User: The target is a bacterial immunity protein 40 domain-containing protein.

Target sequence: MVRSTIAYLDLYQGNDMENIWSSKIDAILSVGHSLERIGVRNWALEREAALKALQQLSAIGVAILGGDVYVVQGENIEPNYDNWYCNREAEENEADFVARSVAKAQRYIVNYLTSANNVLFAIVPNT

Starting minibinder: MKLEKWEELKESWKEFAESVFGDEEIAKEVLEDLDEKIKEEDENGDLVETPFEIFVQAFKERLEQ

Predicted complex (target, then binder):
């Protein structure tokens, strides 16, 4: 648990660039396109980059809550509102949830039918 | 994500909140408050399609309040 008091938290929320998820997760996901221009605190990754990121998140024990699909239109990135999610099952331990949620994300991204070059995937990690 | 998708997600998130966030009662209260807000926006014609992440963000922010 991060040592955060109300006063300490207020100081950091009012100021700076901070991690979106965590230093480790942001280092993995920030290879993608920033979504901040459209008000989303995340990155959108091309299919192969997203699959690589999922392997890296799995390796550090991070489960995947779900994700969103974005399309590139010229210089703009916009959601198309396709998504997936994976909910923890009753009595599922963390390691099993990580494995199952990463696998579900991988299947969604691999099987996503699209024209070859204009979709991106934003991954929502469990933090 | 539209209202009917939210209903499906909401039911799953009751179990999800317990398993992931560790406090079932607080998480259920927060989920009910979020549900009320979403339905209010829908009734007012203000609910628009929204990425899945935004619902996750809204839920987590309410848990931390």
């Amino acid at each position: 648990m991060v040592r955060s008091t109300i006063a300490y938290l207020d100081l950091y929320q009012g100021n700076d660039m901070e991690n979106i998820w965590s230093s480790k997760i942001d280092a993995i996901l920030s290879v993608g396109h920033s979504l901040e221009r459209i008000g989303v605190r995340n990155w959108a990754l091309e299919r192969e980059a997203a699959l690589k990121a999922l392997q890296q998140l799995s390796a550090i024990g991070v489960a995947i809550l779900g994700g969103d699909v974005y399309v590139v239109q010229g210089e703009n990135i916009e959601p198309n509102y396709d998504n997936w999610y994976c909910n923890r099952e009753a009595e599922e331990n963390e390691a099993d949830f990580v494995a199952r949620s990463v696998a579900k994300a991988q299947r969604y991204i691999v099987n996503y039918l699209t024209s070859a070059n204009n979709v991106l995937f934003a991954i929502v990690p469990n933090t | 994500m539209k209202l009917e998708k939210w209903e499906e997600l909401k039911e799953s998130w009751k179990e999800f909140a317990e398993s992931v966030f560790g406090d079932e009662e607080i998480a259920k209260e927060v989920l009910e408050d979020l549900d009320e807000k979403i339905k209010e926006e829908d009734e007012n014609g203000d609910l628009v399609e929204t990425p899945f992440e935004i619902f996750v963000q809204a839920f987590k922010e309410r848990l931390e309040q």

All structures and outcomes here are computed predictions, not measurements.

For the first step, is the binder change Pro51Leu predicted to harm or help the complex?

Reply: Harm it, by a large margin. Pro51, in the binder's third helix, rests against the target's Pro79 and Tyr81. With leucine, no reliable binding arrangement emerges. Proline's compact, rigid ring may suit this starting backbone.

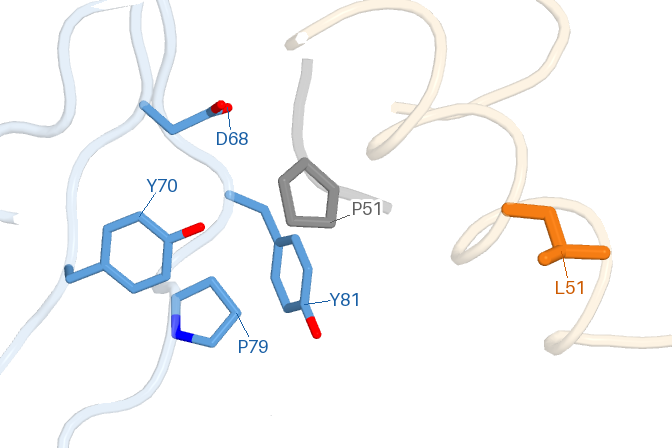
Pro51Leu overlaid on the earlier pose near target Asp68, Pro79 and Tyr81, with the old side chain gray, the new one orange and target residues blue. Here and below, any dashes link polar atoms that lie close in one sampled model; the text goes by what most predictions agree on, which may be fewer bonds.

User: Does Phe52Lys make the binder stickier in the predictions?

Reply: No, far less sticky. Phe52, also in the third helix, nestles against the target's Leu65, Gly66, Asn83, Tyr85 and Val124, with a backbone hydrogen bond to Asp68. The lysine variant cannot be placed with confidence, probably because a charged chain poorly replaces an aromatic ring on this largely nonpolar patch.

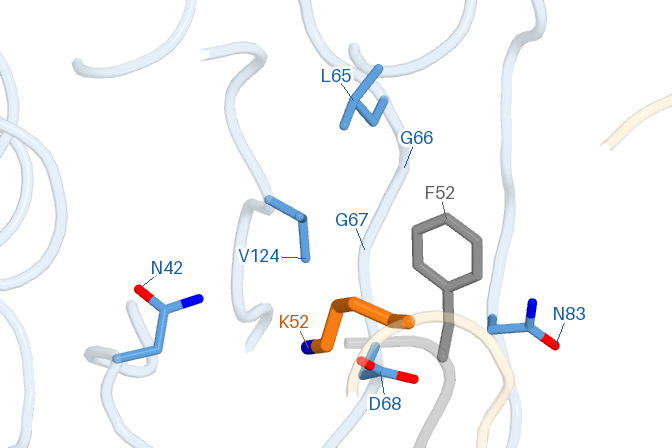
Phe52Lys overlaid on the earlier pose among target Leu65, Gly66, Asn83 and Val124.

User: Is Glu53Pro expected to bind more strongly or more weakly than the current lead?

Reply: More weakly. Glu53 lies against the target's Trp21, Asn42 and Val124, hydrogen-bonding to Asn42 and, through the backbone, to Asp68. Proline touches Val40, Asp68 and Val124 in a shifted pose but makes neither bond. Losing them seems to outweigh removing a negative charge beside Asp68.

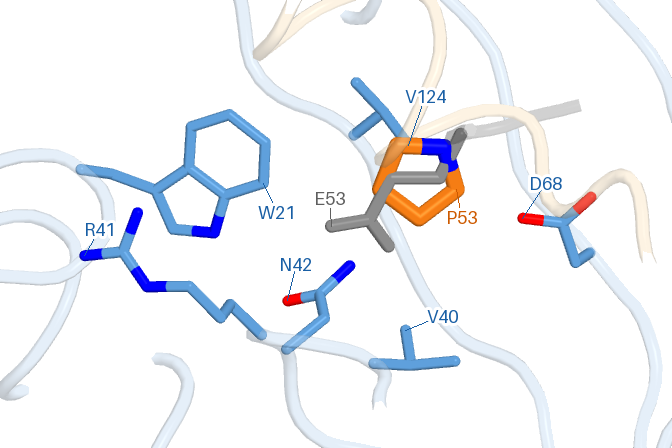
Glu53Pro with target Trp21, Val40, Asn42, Asp68 and Val124.

User: Is Phe16Arg modelled as harmful or helpful?

Reply: Very harmful. Phe16, in the binder's first helix, contacts the target's Leu65 and Asn87, whereas arginine leaves the docking uncertain. The leucine likely needs a hydrophobic partner.

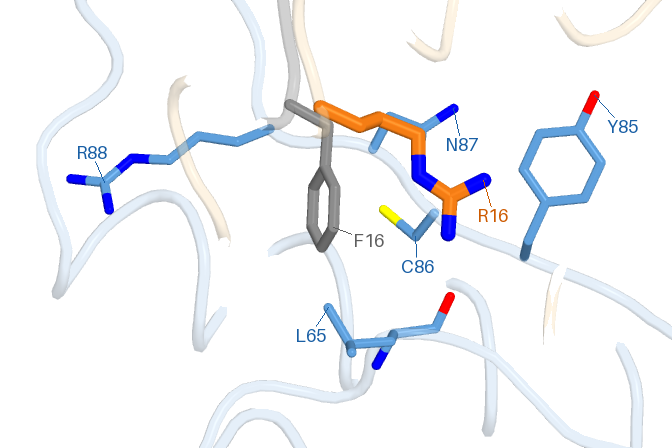
Phe16Arg overlaid on the earlier pose beside target Leu65, Tyr85 and Asn87.

User: Does Pro51Thr improve the predicted grip?

Reply: No, it loosens it greatly. Proline's contacts with the target's Pro79 and Tyr81 give way to no dependable pose. Threonine is small, so excess bulk alone seems an unlikely explanation.

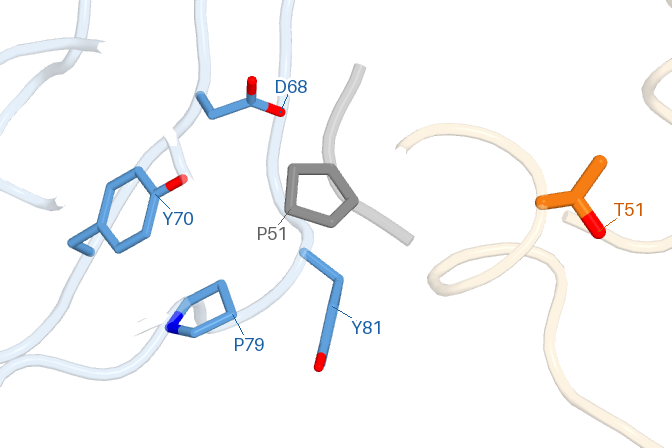
Pro51Thr overlaid on the earlier pose near target Pro79 and Tyr81.

User: Does Pro51Arg give a stronger or weaker predicted binder?

Reply: A much weaker one. Again no convincing complex forms, although arginine could in principle pair with the target's nearby Asp68. In this backbone, proline's shape against Pro79 and Tyr81 appears hard to replace, so the starting design remains the current lead.

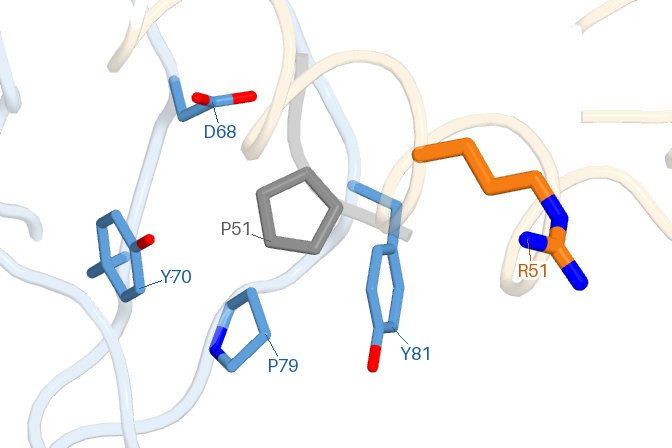
Pro51Arg overlaid on the earlier pose near target Asp68, Pro79 and Tyr81.

User: Is Thr50Gly computed to hurt or help?

Reply: It helps greatly and becomes the current lead. Either residue, in the loop before the third helix, only grazes the target's Tyr81, but the pose moves. Binder Lys5 gains a salt bridge to target Asp82, Trp13 meets target Tyr85, and Phe16 reaches target Cys86, while Glu49 leaves Tyr81. Glycine's flexibility may let the first helix settle more closely.

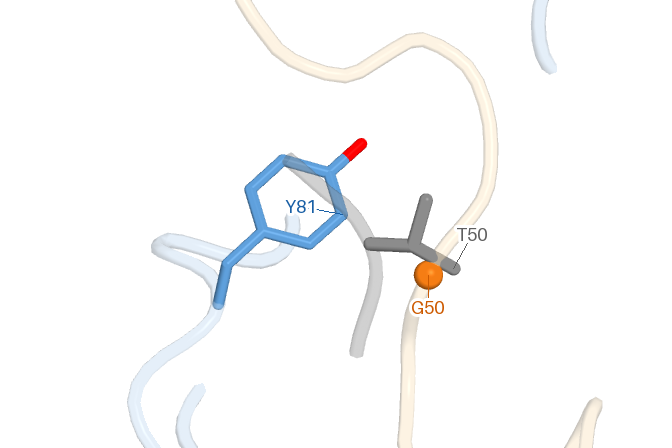
Thr50Gly beside target Tyr81.

User: Should Ile54Glu + Glu61Lys make the binder stickier?

Reply: No, predicted binding is about the same, and neither change is kept. Both sit in the third helix. Ile54 only brushes the target's Val40, and Glu54 has no lasting contact, nor does either residue at binder position 61. There seems little to lose, though neither change is tried alone.

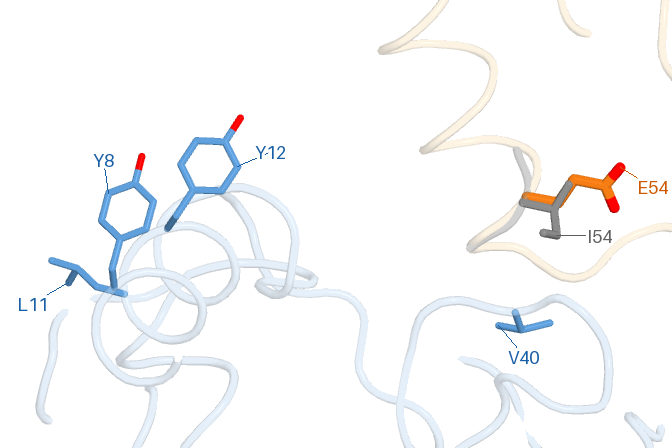
Ile54Glu with target Tyr8, Leu11, Tyr12 and Val40.

User: Does Leu9Gln come out as a stronger or weaker binder?

Reply: Stronger in the prediction, and it joins Gly50 in the current lead. In the first helix, Leu9 now only skims the target's Asn83, and glutamine lightly touches Tyr81 and Asn83. An amide may suit these polar neighbors, but such faint contacts don't settle the reason.

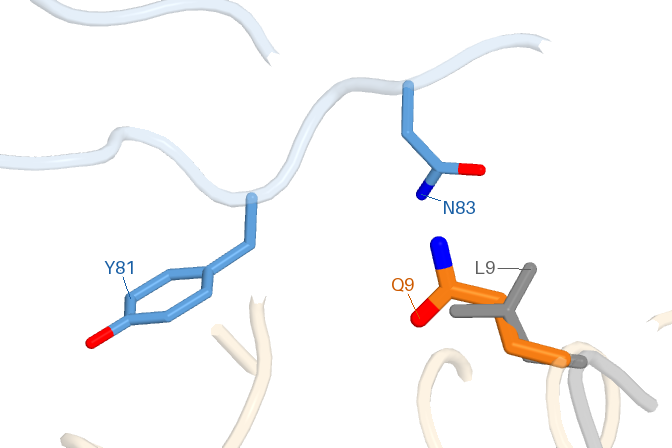
Leu9Gln near target Tyr81 and Asn83.

User: Is Val48Ser predicted to damage or benefit the complex?

Reply: Damage it severely. Val48, in the binder's loop, hardly reaches the target's Tyr81, yet serine leaves no trustworthy pose. That contact doesn't explain the loss; valine may instead support the loop's shape.

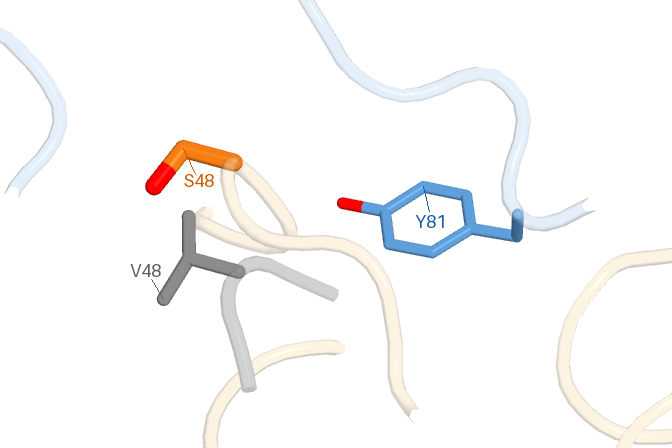
Val48Ser overlaid on the earlier pose beside target Tyr81.

User: Does Lys28Asn make the modelled binder stickier?

Reply: No, about equally sticky, so it is not retained. At this position in the second helix, neither residue consistently touches the target, which probably makes the lost charge unimportant.

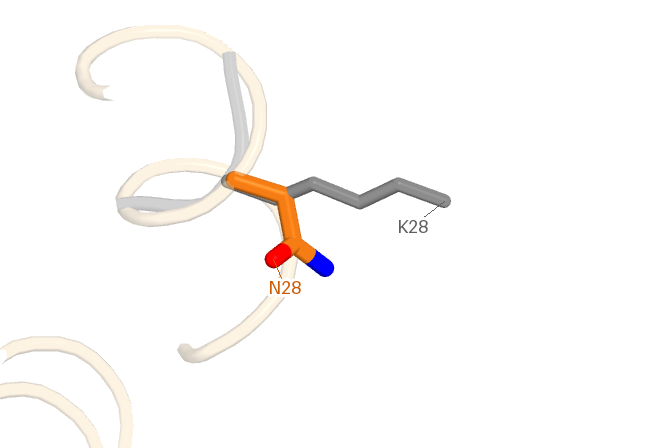
Lys28Asn, with no target residue close enough to draw.

User: Is Leu47Pro + Pro51Leu predicted to be stronger or weaker than the current lead?

Reply: Stronger, and both changes carry forward. In the binder's loop, Pro47 keeps Leu47's backbone hydrogen bond to the target's Tyr81 but not its packing. Leu51 leans on Tyr81, giving up proline's contacts with Asp68 and Pro79, and the pose shifts.

Pro51Leu alone was very harmful in the starting design, so context matters. A loop containing Pro47 and Gly50 may present leucine differently, but neither new change can be credited separately.

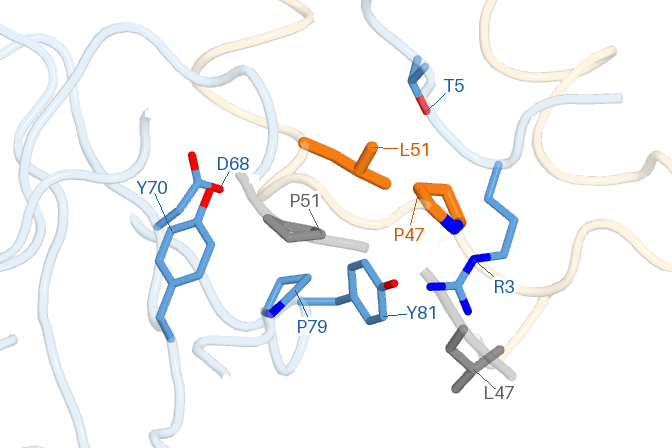
Leu47Pro + Pro51Leu with target Asp68, Pro79 and Tyr81.

User: Is Gln57Glu expected to be harmful or helpful?

Reply: Strongly harmful, and it is dropped. Gln57, in the third helix, grazes the target's Tyr12, while glutamate just reaches Arg41 in an altered pose. These slight contacts don't explain the decline. Extra negative charge one turn from the binder's Glu53 might be unfavorable.

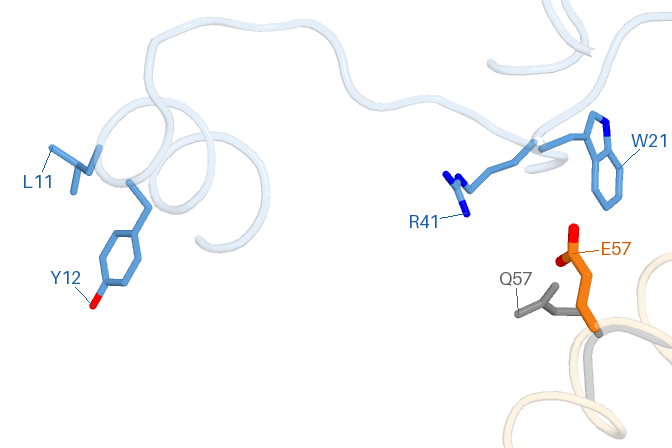
Gln57Glu near target Tyr12, Trp21 and Arg41.

User: Does Gln9His tighten predicted binding?

Reply: No, it weakens it sharply. In the current lead, Gln9 hydrogen-bonds to the target's Asn83. Histidine does too, though binder Glu53 loses contact with target Trp21. The bond alone is evidently not enough; a flexible amide may fit better than a rigid ring.

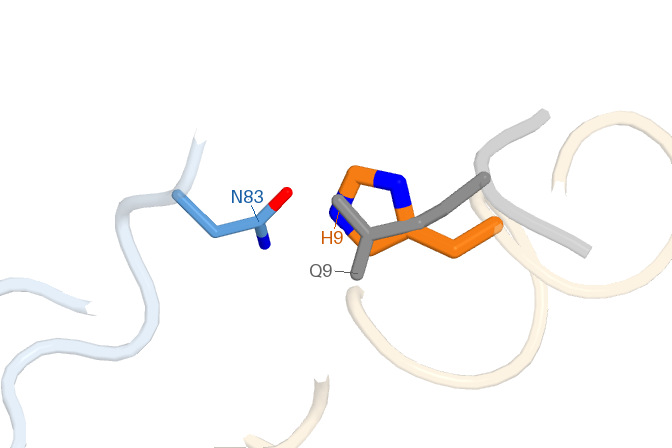
Gln9His beside target Asn83.

User: Which describes Glu61Leu in the predictions, stronger or weaker?

Reply: Neither; it is equivalent, and the current lead stands. Glu61 has no stable target contact, whereas leucine meets the target's Tyr8. The pose changes, with binder Asp33 hydrogen-bonding to target Thr5 and binder Ile54 touching target Leu9. These added contacts bring no clear gain.

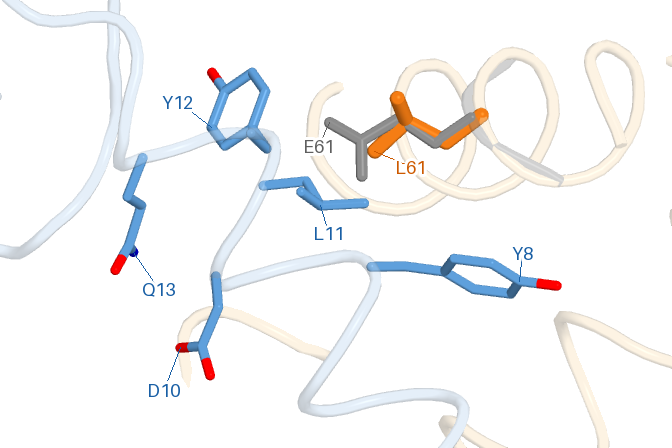
Glu61Leu with target Tyr8, Leu11 and Tyr12.

User: Is Asn44Asp computed to harm or help?

Reply: Neither; it is roughly neutral and is not kept. Asn44, in the binder's loop, brushes the target's Val2, and aspartate makes no persistent contact. As the pose shifts, binder Phe21 reaches target Leu65, and Glu53 trades packing against target Trp21, Asn42 and Val124 for Val40 and Asp68. The gains and losses may cancel.

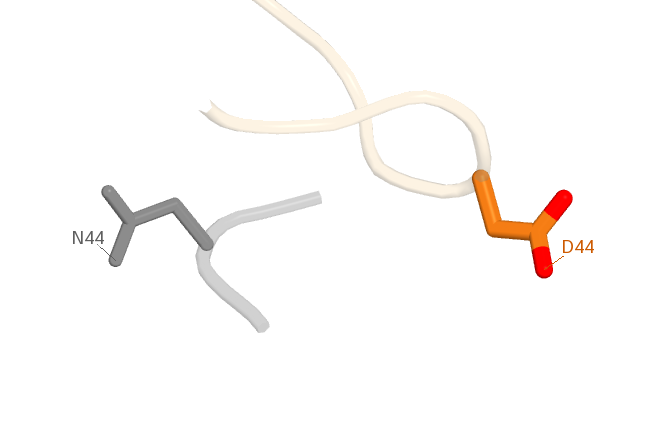
Asn44Asp, with the old binder overlaid on the new pose and no target residue close enough to draw.

User: Which design is best overall, and what does this target want?

Reply: The best carries Leu9Gln + Leu47Pro + Thr50Gly + Pro51Leu. It is predicted to bind far better than the start, with a confidently modelled interface.

Final sequence: MKLEKWEEQKESWKEFAESVFGDEEIAKEVLEDLDEKIKEEDENGDPVEGLFEIFVQAFKERLEQ

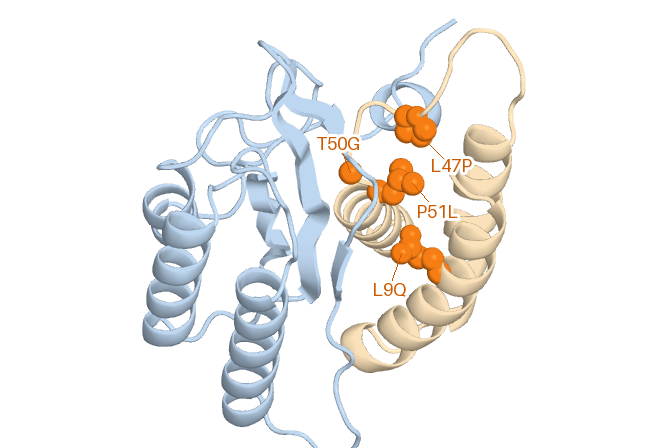
The final complex, with the target pale blue, the binder pale orange and side chains that differ from the start as orange spheres.

The predictions favor aromatic side chains at binder positions 16 and 52, covering the target's Leu65 and Tyr85, with Phe52 also reaching Val124. Beside them, they favor Glu53, hydrogen-bonded to target Asn42, and Gln9, whose amide bonds to target Asn83. Binder Lys5 pairs with target Asp82, Trp13 lies against Tyr85, and Lys60 bonds to Thr127, though none of these is varied.

Around the target's Tyr81, the binder's backbone shape seems to matter. The predictions favor Val48 and Gly50, with Pro47 and Leu51 taken together; in the starting loop, position 51 prefers proline. The changes tried at binder positions 28, 44, 54 and 61 make little difference.

They disfavor positive charges replacing either key phenylalanine, proline at 53, serine at 48, histidine at 9 and glutamate at 57.